User: What are the target and the starting binder?

Advisor: The target is the tetracyclin repressor-like C-terminal domain-containing protein from Aeromicrobium: MIDTAWDRLLDMIDHYADNPDRPVTVELEHTLAGLCVEAAREGSIDRELHMLATARWLSGLVAAHRVIRAMHPEVSPDDDLAVLRVIVTRWLHPARPGR

The starting design is a 94-residue minibinder: SEEEEMEKVWDILMELVDKADEMDDDELIDLFKERADSIMSEFAEEVLVVMFGLFLGAVLKARAKGGKIDKKKLEKYMEKEFKKVIKEEEKIFN

Predicted complex (target, then binder):
């Protein structure tokens, strides 16, 4: 069920990662930044992050994922997407000192 | 210079390789996040992000097999991929 801004953010990242014909544009960055702001209000994202800069990083991660897929098509798409999700989740969640 | 930035990229990747047997995925991502702020070149940033994805994927695969991280093997893998990624990313700037 897609009820939270966090869920919508992950769904959008998954969609753009799975659909290389969809351009990674400034419009995506702005949409991601808006979702990051909403998710921070929900407590899902570290409130100390600069949301526009973070959105640029998220767009970069999607673009990097597409490069990796092109370089290594023999690797399972699900495996690569799992790595992308790990990076995004750990990047955005509130810091946990000492882990 | 871009050459200096690529040296920084390689240094970051080698620090990650060195820590791969003592840090979990949370710690590795935190270290990457911290070090990535030092990269100023757009090209170097793109290479670094791709290389981190390849690095973490390799680490997660090795852990799923229950084996200890072989740092020499991981370094060789990263070096091979680094050369390929640089060539692929040069299309963006040329």
């Amino acid at each position: 069920m897609i009820d939270t801004a966090w869920d919508r953010l992950l769904d959008m990242i998954d969609h753009y990662a799975d659909n290389p014909d969809r351009p990674v544009t400034v419009e995506l960055e702005h949409t991601l930044a808006g979702l990051c702001v909403e998710a921070a209000r929900e407590g899902s994202i570290d409130r100390e992050l600069h949301m526009l800069a973070t959105a640029r990083w998220l767009s970069g991660l999607v673009a990097a994922h597409r490069v990796i897929r092109a370089m290594h098509p023999e690797v399972s798409p699900d495996d690569d997407l799992a790595v992308l999700r790990v990076i995004v989740t750990r990047w955005l969640h509130p810091a946990r000192p000492g882990r | 210079s871009e050459e200096e930035e690529m040296e920084k990229v390689w240094d970051i990747l080698m620090e990650l390789v060195d820590k791969a047997d003592e840090m979990d995925d949370d710690e590795l991502i935190d270290l990457f996040k911290e070090r990535a702020d030092s990269i100023m070149s757009e090209f170097a940033e793109e290479v670094l992000v791709v290389m981190f994805g390849l690095f973490l994927g390799a680490v997660l695969k090795a852990r799923a097999k229950g084996g200890k991280i072989d740092k020499k093997k991981l370094e060789k893998y990263m070096e091979k991929e680094f050369k390929k990624v640089i060539k692929e990313e040069e299309k963006i700037f040329n």

User: Where do they meet?

Advisor: Binder helices 2, 3 and 4 cover a largely helical, hydrophobic target surface that includes Trp57, Ala64, Ile68, Ile87 and Trp91. All structures and binding effects here are predictions, not measurements.

User: Is the E89D variant going to bind the target worse?

Advisor: Yes, much worse, by prediction. Binder Glu89, in helix 4, only grazes target Val67, yet the shorter Asp leaves no reliable pose. So faint a contact doesn't explain the drop.

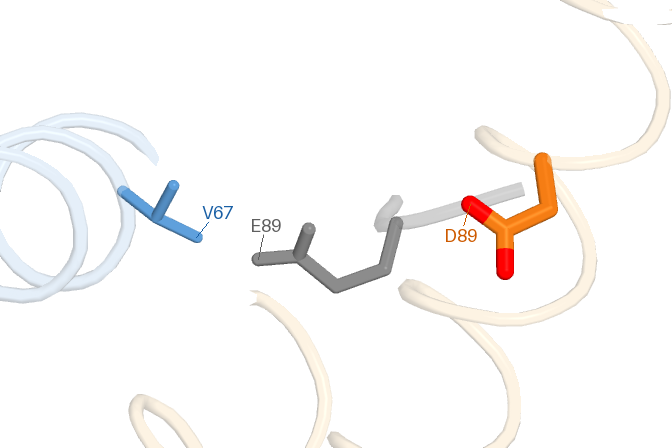
E89D overlaid on the earlier pose near target Val67, with the old side chain gray, the new orange and target residues blue. Here and below, any dashes link polar atoms that lie close in one sampled model; the description keeps to bonds found in a majority of the models.

User: What happens to binding with F32A?

Advisor: It likely falls sharply. Binder Phe32, in helix 2, rests against target Trp91. Alanine removes the ring, probably sacrificing aromatic packing, and the docking becomes uncertain.

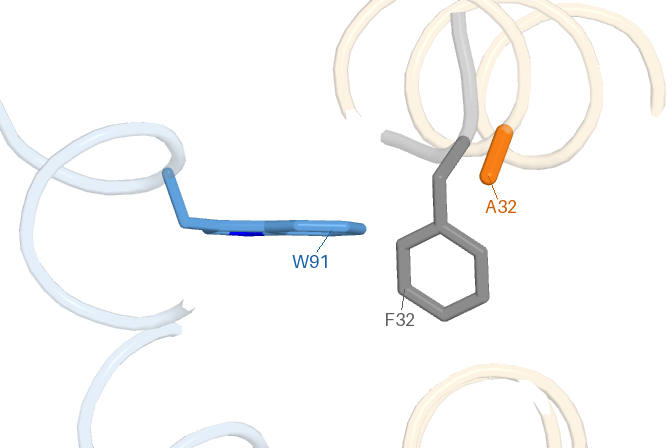
F32A beside target Trp91.

User: Is I29M+K33F a help, a hindrance or neither?

Advisor: A major predicted hindrance. In binder helix 2, Ile29 lies against target Arg90 and Lys33 against target Trp91. No dependable pose remains, and the two mutations' effects can't be separated.

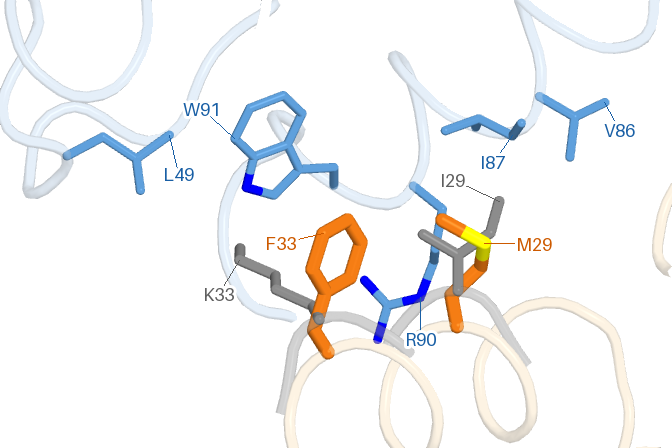
I29M+K33F near target Ile87, Arg90 and Trp91.

User: Classify E45R as affinity-enhancing, affinity-reducing or neutral.

Advisor: Strongly affinity-enhancing, as modelled, so it becomes the running best. Binder Glu45, in helix 3, contacts target Trp57, and Arg keeps that contact despite nearing the like-charged target Arg56. Its positive guanidinium group may suit the electron-rich indole better than a carboxylate does.

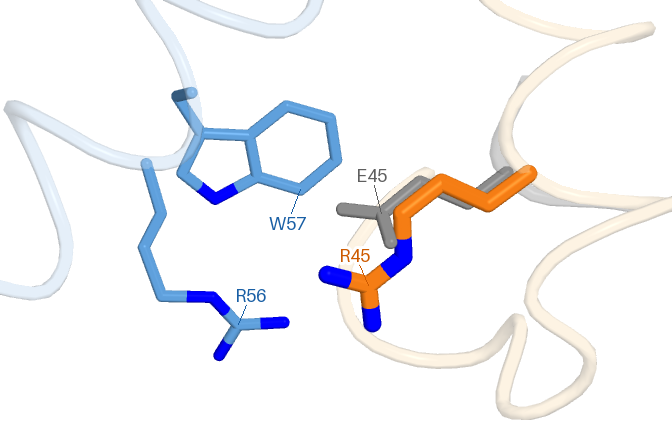
E45R with target Arg56 and Trp57.

User: How would D25E+F32N fare against that running best?

Advisor: Likely far worse. In binder helix 2, position 25 loses its faint touch on target Val86, and polar Asn32 scarcely reaches target Trp91. Binder Asp30 gains a salt bridge to target Arg96. Losing the ring is a plausible cause, given F32A, though it isn't isolated here.

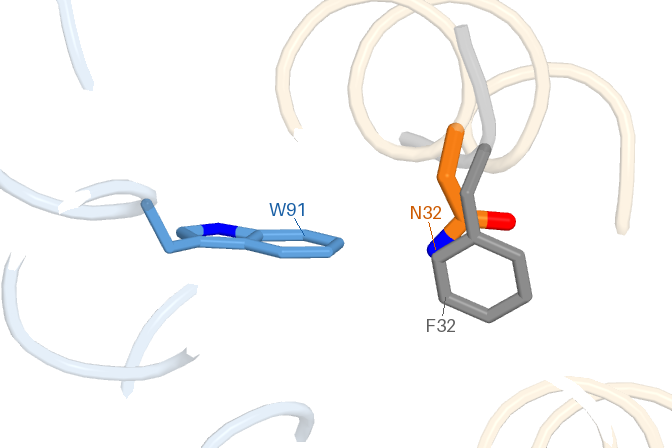
F32N beside target Trp91.

User: If F32W were made, would binding suffer?

Advisor: Yes, heavily, the predictions say. Binder Trp32 still meets target Trp91, so the contacts don't explain it. With smaller and larger replacements both faring poorly, phenylalanine's particular shape may matter.

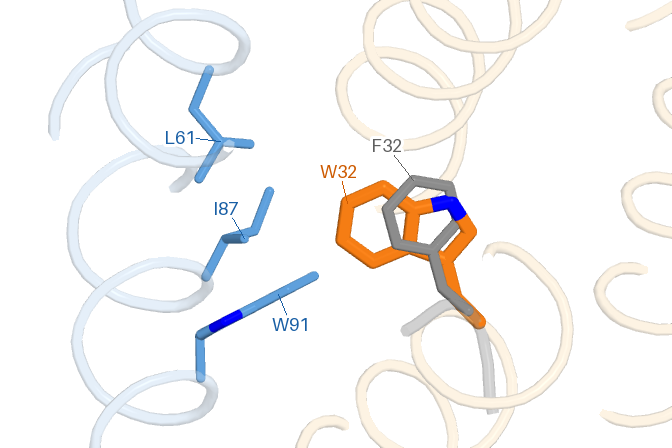
F32W among target Leu61, Ile87 and Trp91.

User: Is K33L going to bind worse?

Advisor: Yes, far worse, as computed. In the running best, binder Lys33 lies along target Trp91 and hydrogen-bonds to its backbone. Leucine yields no trustworthy pose, perhaps because it gives up that bond without supplying enough packing in exchange.

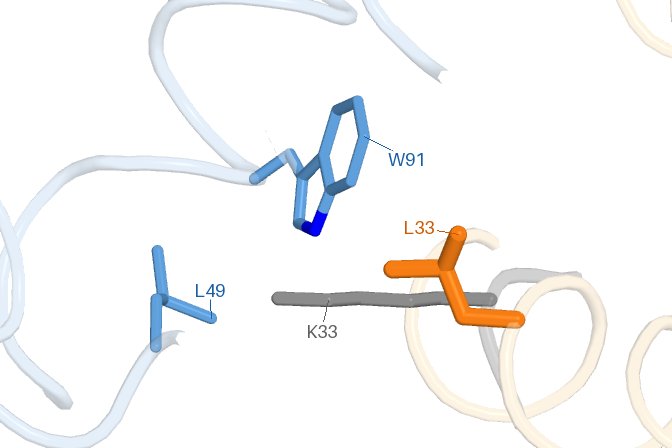
K33L near target Leu49 and Trp91.

User: What happens with A36M?

Advisor: Binding likely drops steeply. Binder Ala36, in helix 2, sits against target Trp57, and so does methionine. The longer side chain gains no new partner and may crowd a snug spot.

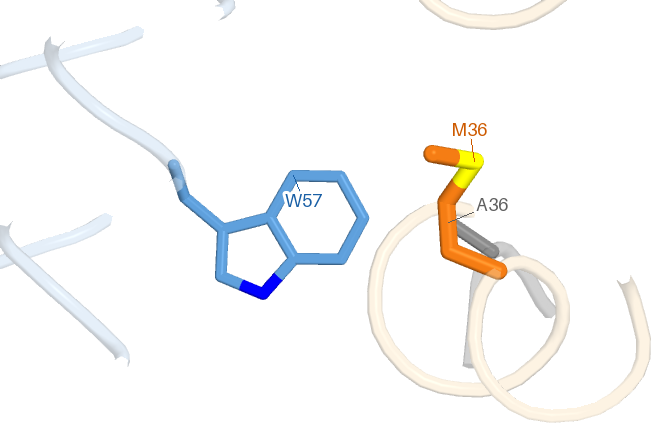
A36M beside target Trp57.

User: What's your verdict on L56V+E81D?

Advisor: Neither help nor hindrance, by prediction, so it isn't kept. In binder helix 3, Val56 retains leucine's contacts with target Val83 and Ile87. In helix 4, Asp81 still hydrogen-bonds to target His72. Binder Leu60 also picks up target Val83 and Val86. Both shortened side chains preserve their chemistry, which may explain the tolerance.

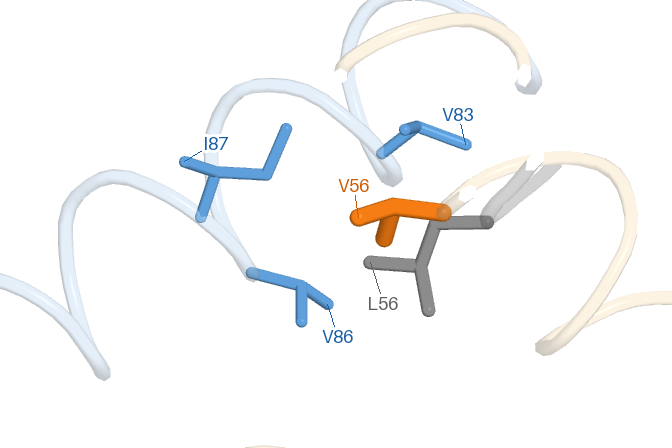
L56V with target Val83, Val86 and Ile87.

User: How would you classify L54Y+E88Q?

Advisor: Strongly affinity-reducing in the prediction. Binder Leu54, in helix 3, contacts target Ile68, while binder Glu88, in helix 4, contacts target Met71. The variant has no convincing pose. Tyrosine may fit the aliphatic patch badly, but the lost charge could also matter.

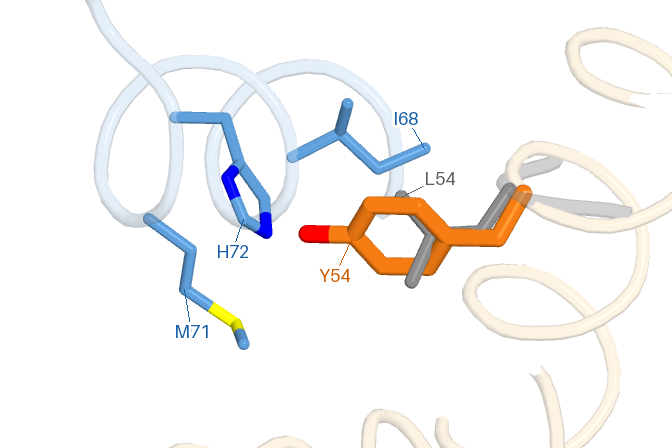
L54Y near target Ile68, Met71 and His72.

User: How would a binder carrying V50L+G53W fare?

Advisor: Likely much worse than the running best. In binder helix 3, Leu50 keeps valine's contacts with target Ala64, Val67 and Ile68. Binder Gly53 only brushes target Ile68, Val83 and Ile87, whereas Trp53 presses on target His65, Ile68, Asp80, Val83 and Leu84. However, binder Val49 loses target Ala64, so the combined bulk may push the helix out of place.

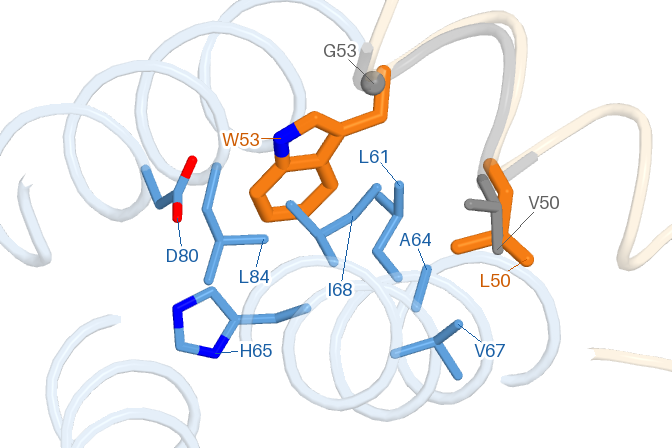
V50L+G53W among target Ala64, His65, Val67, Ile68, Asp80 and Leu84.

User: Would binding suffer with D26A+D37I?

Advisor: Yes, a large loss is expected. In binder helix 2, Asp26 lies against target Arg90, and Asp37 grazes target Trp57. Without both acids, the docking is unresolved. Removing a negative charge beside the arginine may be responsible, but that isn't tested alone.

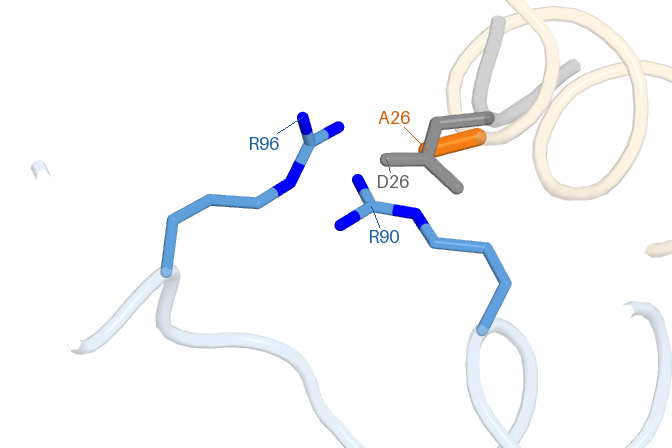
D26A overlaid on the earlier pose near target Arg90 and Arg96.

User: Is V50K going to bind worse?

Advisor: Yes, it is predicted to bind far worse. Of valine's three target partners, binder Lys50 keeps only Ala64. Binder Val49 shifts from target Ala64 to Gly60, and binder Glu88 loses target Met71. A long, charged side chain seems ill suited to this hydrophobic patch.

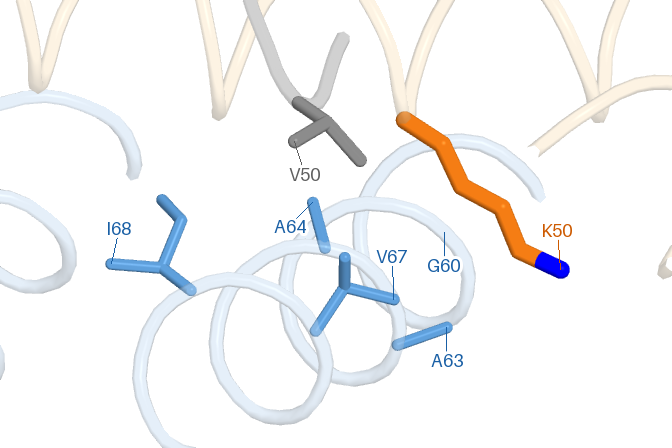
V50K near target Ala64, Val67 and Ile68.

User: What does G57V do to binding?

Advisor: It likely lowers it greatly. Binder Gly57, in helix 3, hardly reaches target Val83, while valine makes proper contact. That added side chain may keep the helices from approaching closely.

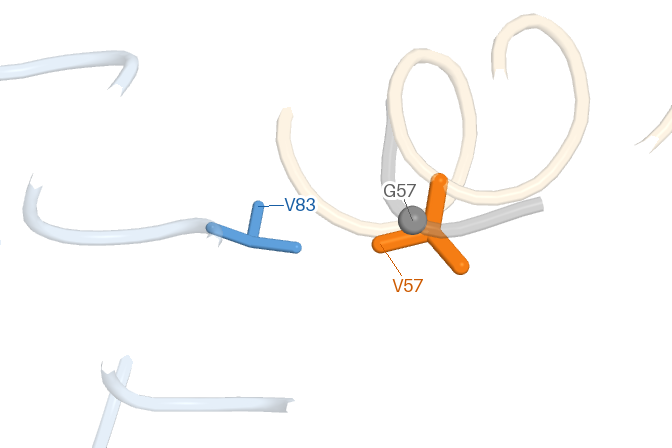
G57V beside target Val83.

User: Is V50K+L54T a help or a hindrance?

Advisor: A severe hindrance, as modelled. Binder Val50 and Leu54 both cover target Ile68, and the polar replacements leave no credible pose. V50K does poorly alone, so threonine's share is unknown.

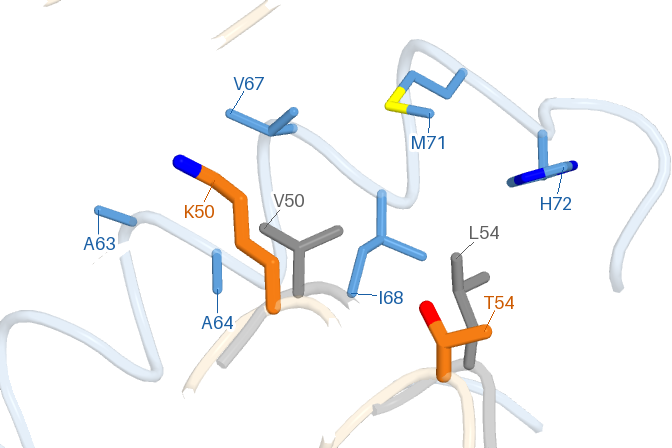
V50K+L54T near target Ala64, Val67, Ile68 and Met71.

User: Which class does D26K+L56R fall into?

Advisor: Sharply affinity-reducing, by prediction, with no settled pose. Binder Asp26 normally meets target Arg90, and binder Leu56 meets target Val83 and Ile87. Lysine could be repelled by the former, while arginine brings charge to the hydrophobic pair. Either might be enough.

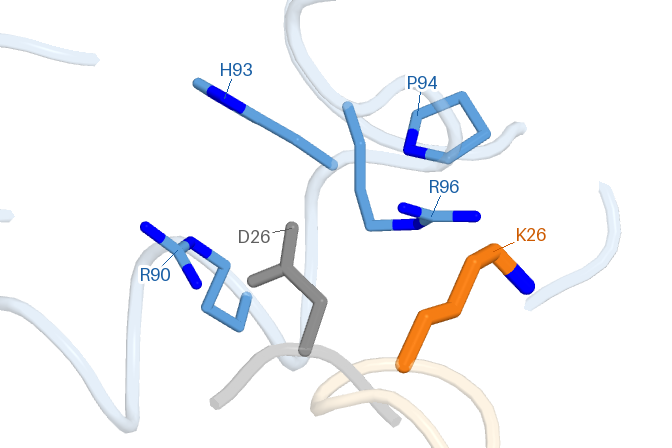
D26K near target Arg90 and Arg96.

User: How would I29F+L54K compare with the running best?

Advisor: Likely far worse. Binder Ile29 nestles against target Val86, Ile87 and Arg90, and binder Leu54 against target Ile68. The variant can't be placed reliably, possibly because of the ring's bulk, the lysine's charge or both.

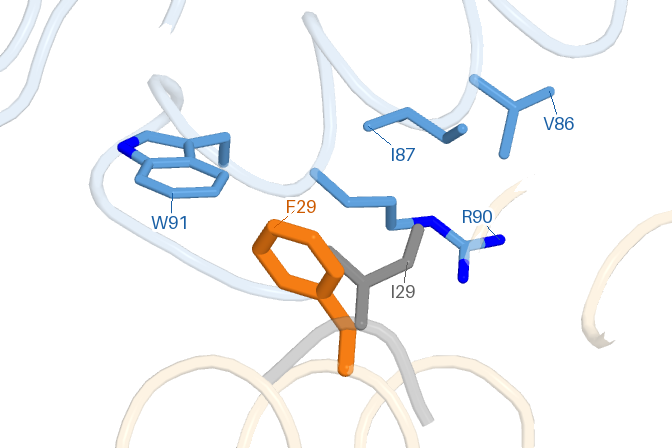
I29F among target Val86, Ile87, Arg90 and Trp91.

User: If K33F+G53M were made, would binding suffer?

Advisor: No, it is predicted to improve, making this the running best. Binder Phe33 gives up lysine's backbone hydrogen bond but contacts target Trp57, Ile87 and Trp91. Binder Met53 fills space glycine left open, reaching target Leu61, Ala64, His65, Ile68 and Leu84, perhaps helped by its flexibility.

Elsewhere in the binder, Phe32 switches from target Trp91 to Trp57, Asp30 forms a salt bridge with target Arg96, and Glu88 gains target Val67. Neither mutation can take sole credit, and K33F fares badly alongside I29M in the starting design.

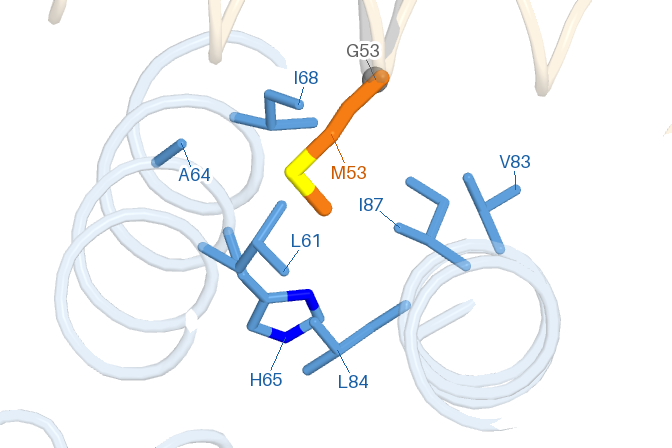
G53M among target Leu61, Ala64, His65, Ile68 and Leu84.

User: Which design is best overall?

Advisor: E45R+K33F+G53M, which has a confidently modelled interface and is predicted to bind far better than the start: SEEEEMEKVWDILMELVDKADEMDDDELIDLFFERADSIMSEFAREVLVVMFMLFLGAVLKARAKGGKIDKKKLEKYMEKEFKKVIKEEEKIFN

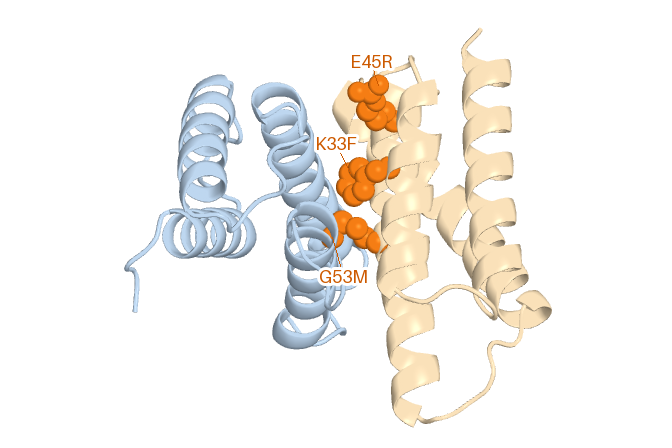
The final complex, with the target pale blue, the binder pale orange and the changed side chains as orange spheres.

User: So what does this target want from a binder?

Advisor: The predictions favor a closely fitted hydrophobic core. Around target Trp57 and Trp91, that means binder Phe32, a small Ala36 and Arg45, with Phe33 favored together with Met53, which reaches between the target's helices. Aliphatic binder residues at 29, 49, 50, 54 and 56, along with Phe52, cover the surface around target Ala64, Ile68 and Ile87.

At the edges, the best design has binder Asp26 and Asp30 facing target Arg90 and Arg96, and an acid at binder position 81 for target His72.

The predictions disfavor replacing binder Phe32, shortening Glu89, putting leucine at 33, enlarging positions 36 or 57, and placing charge at 50. Charge at 54 or 56 also looks risky, though only in paired mutations. Extra bulk seems to pay only where the target has room for it.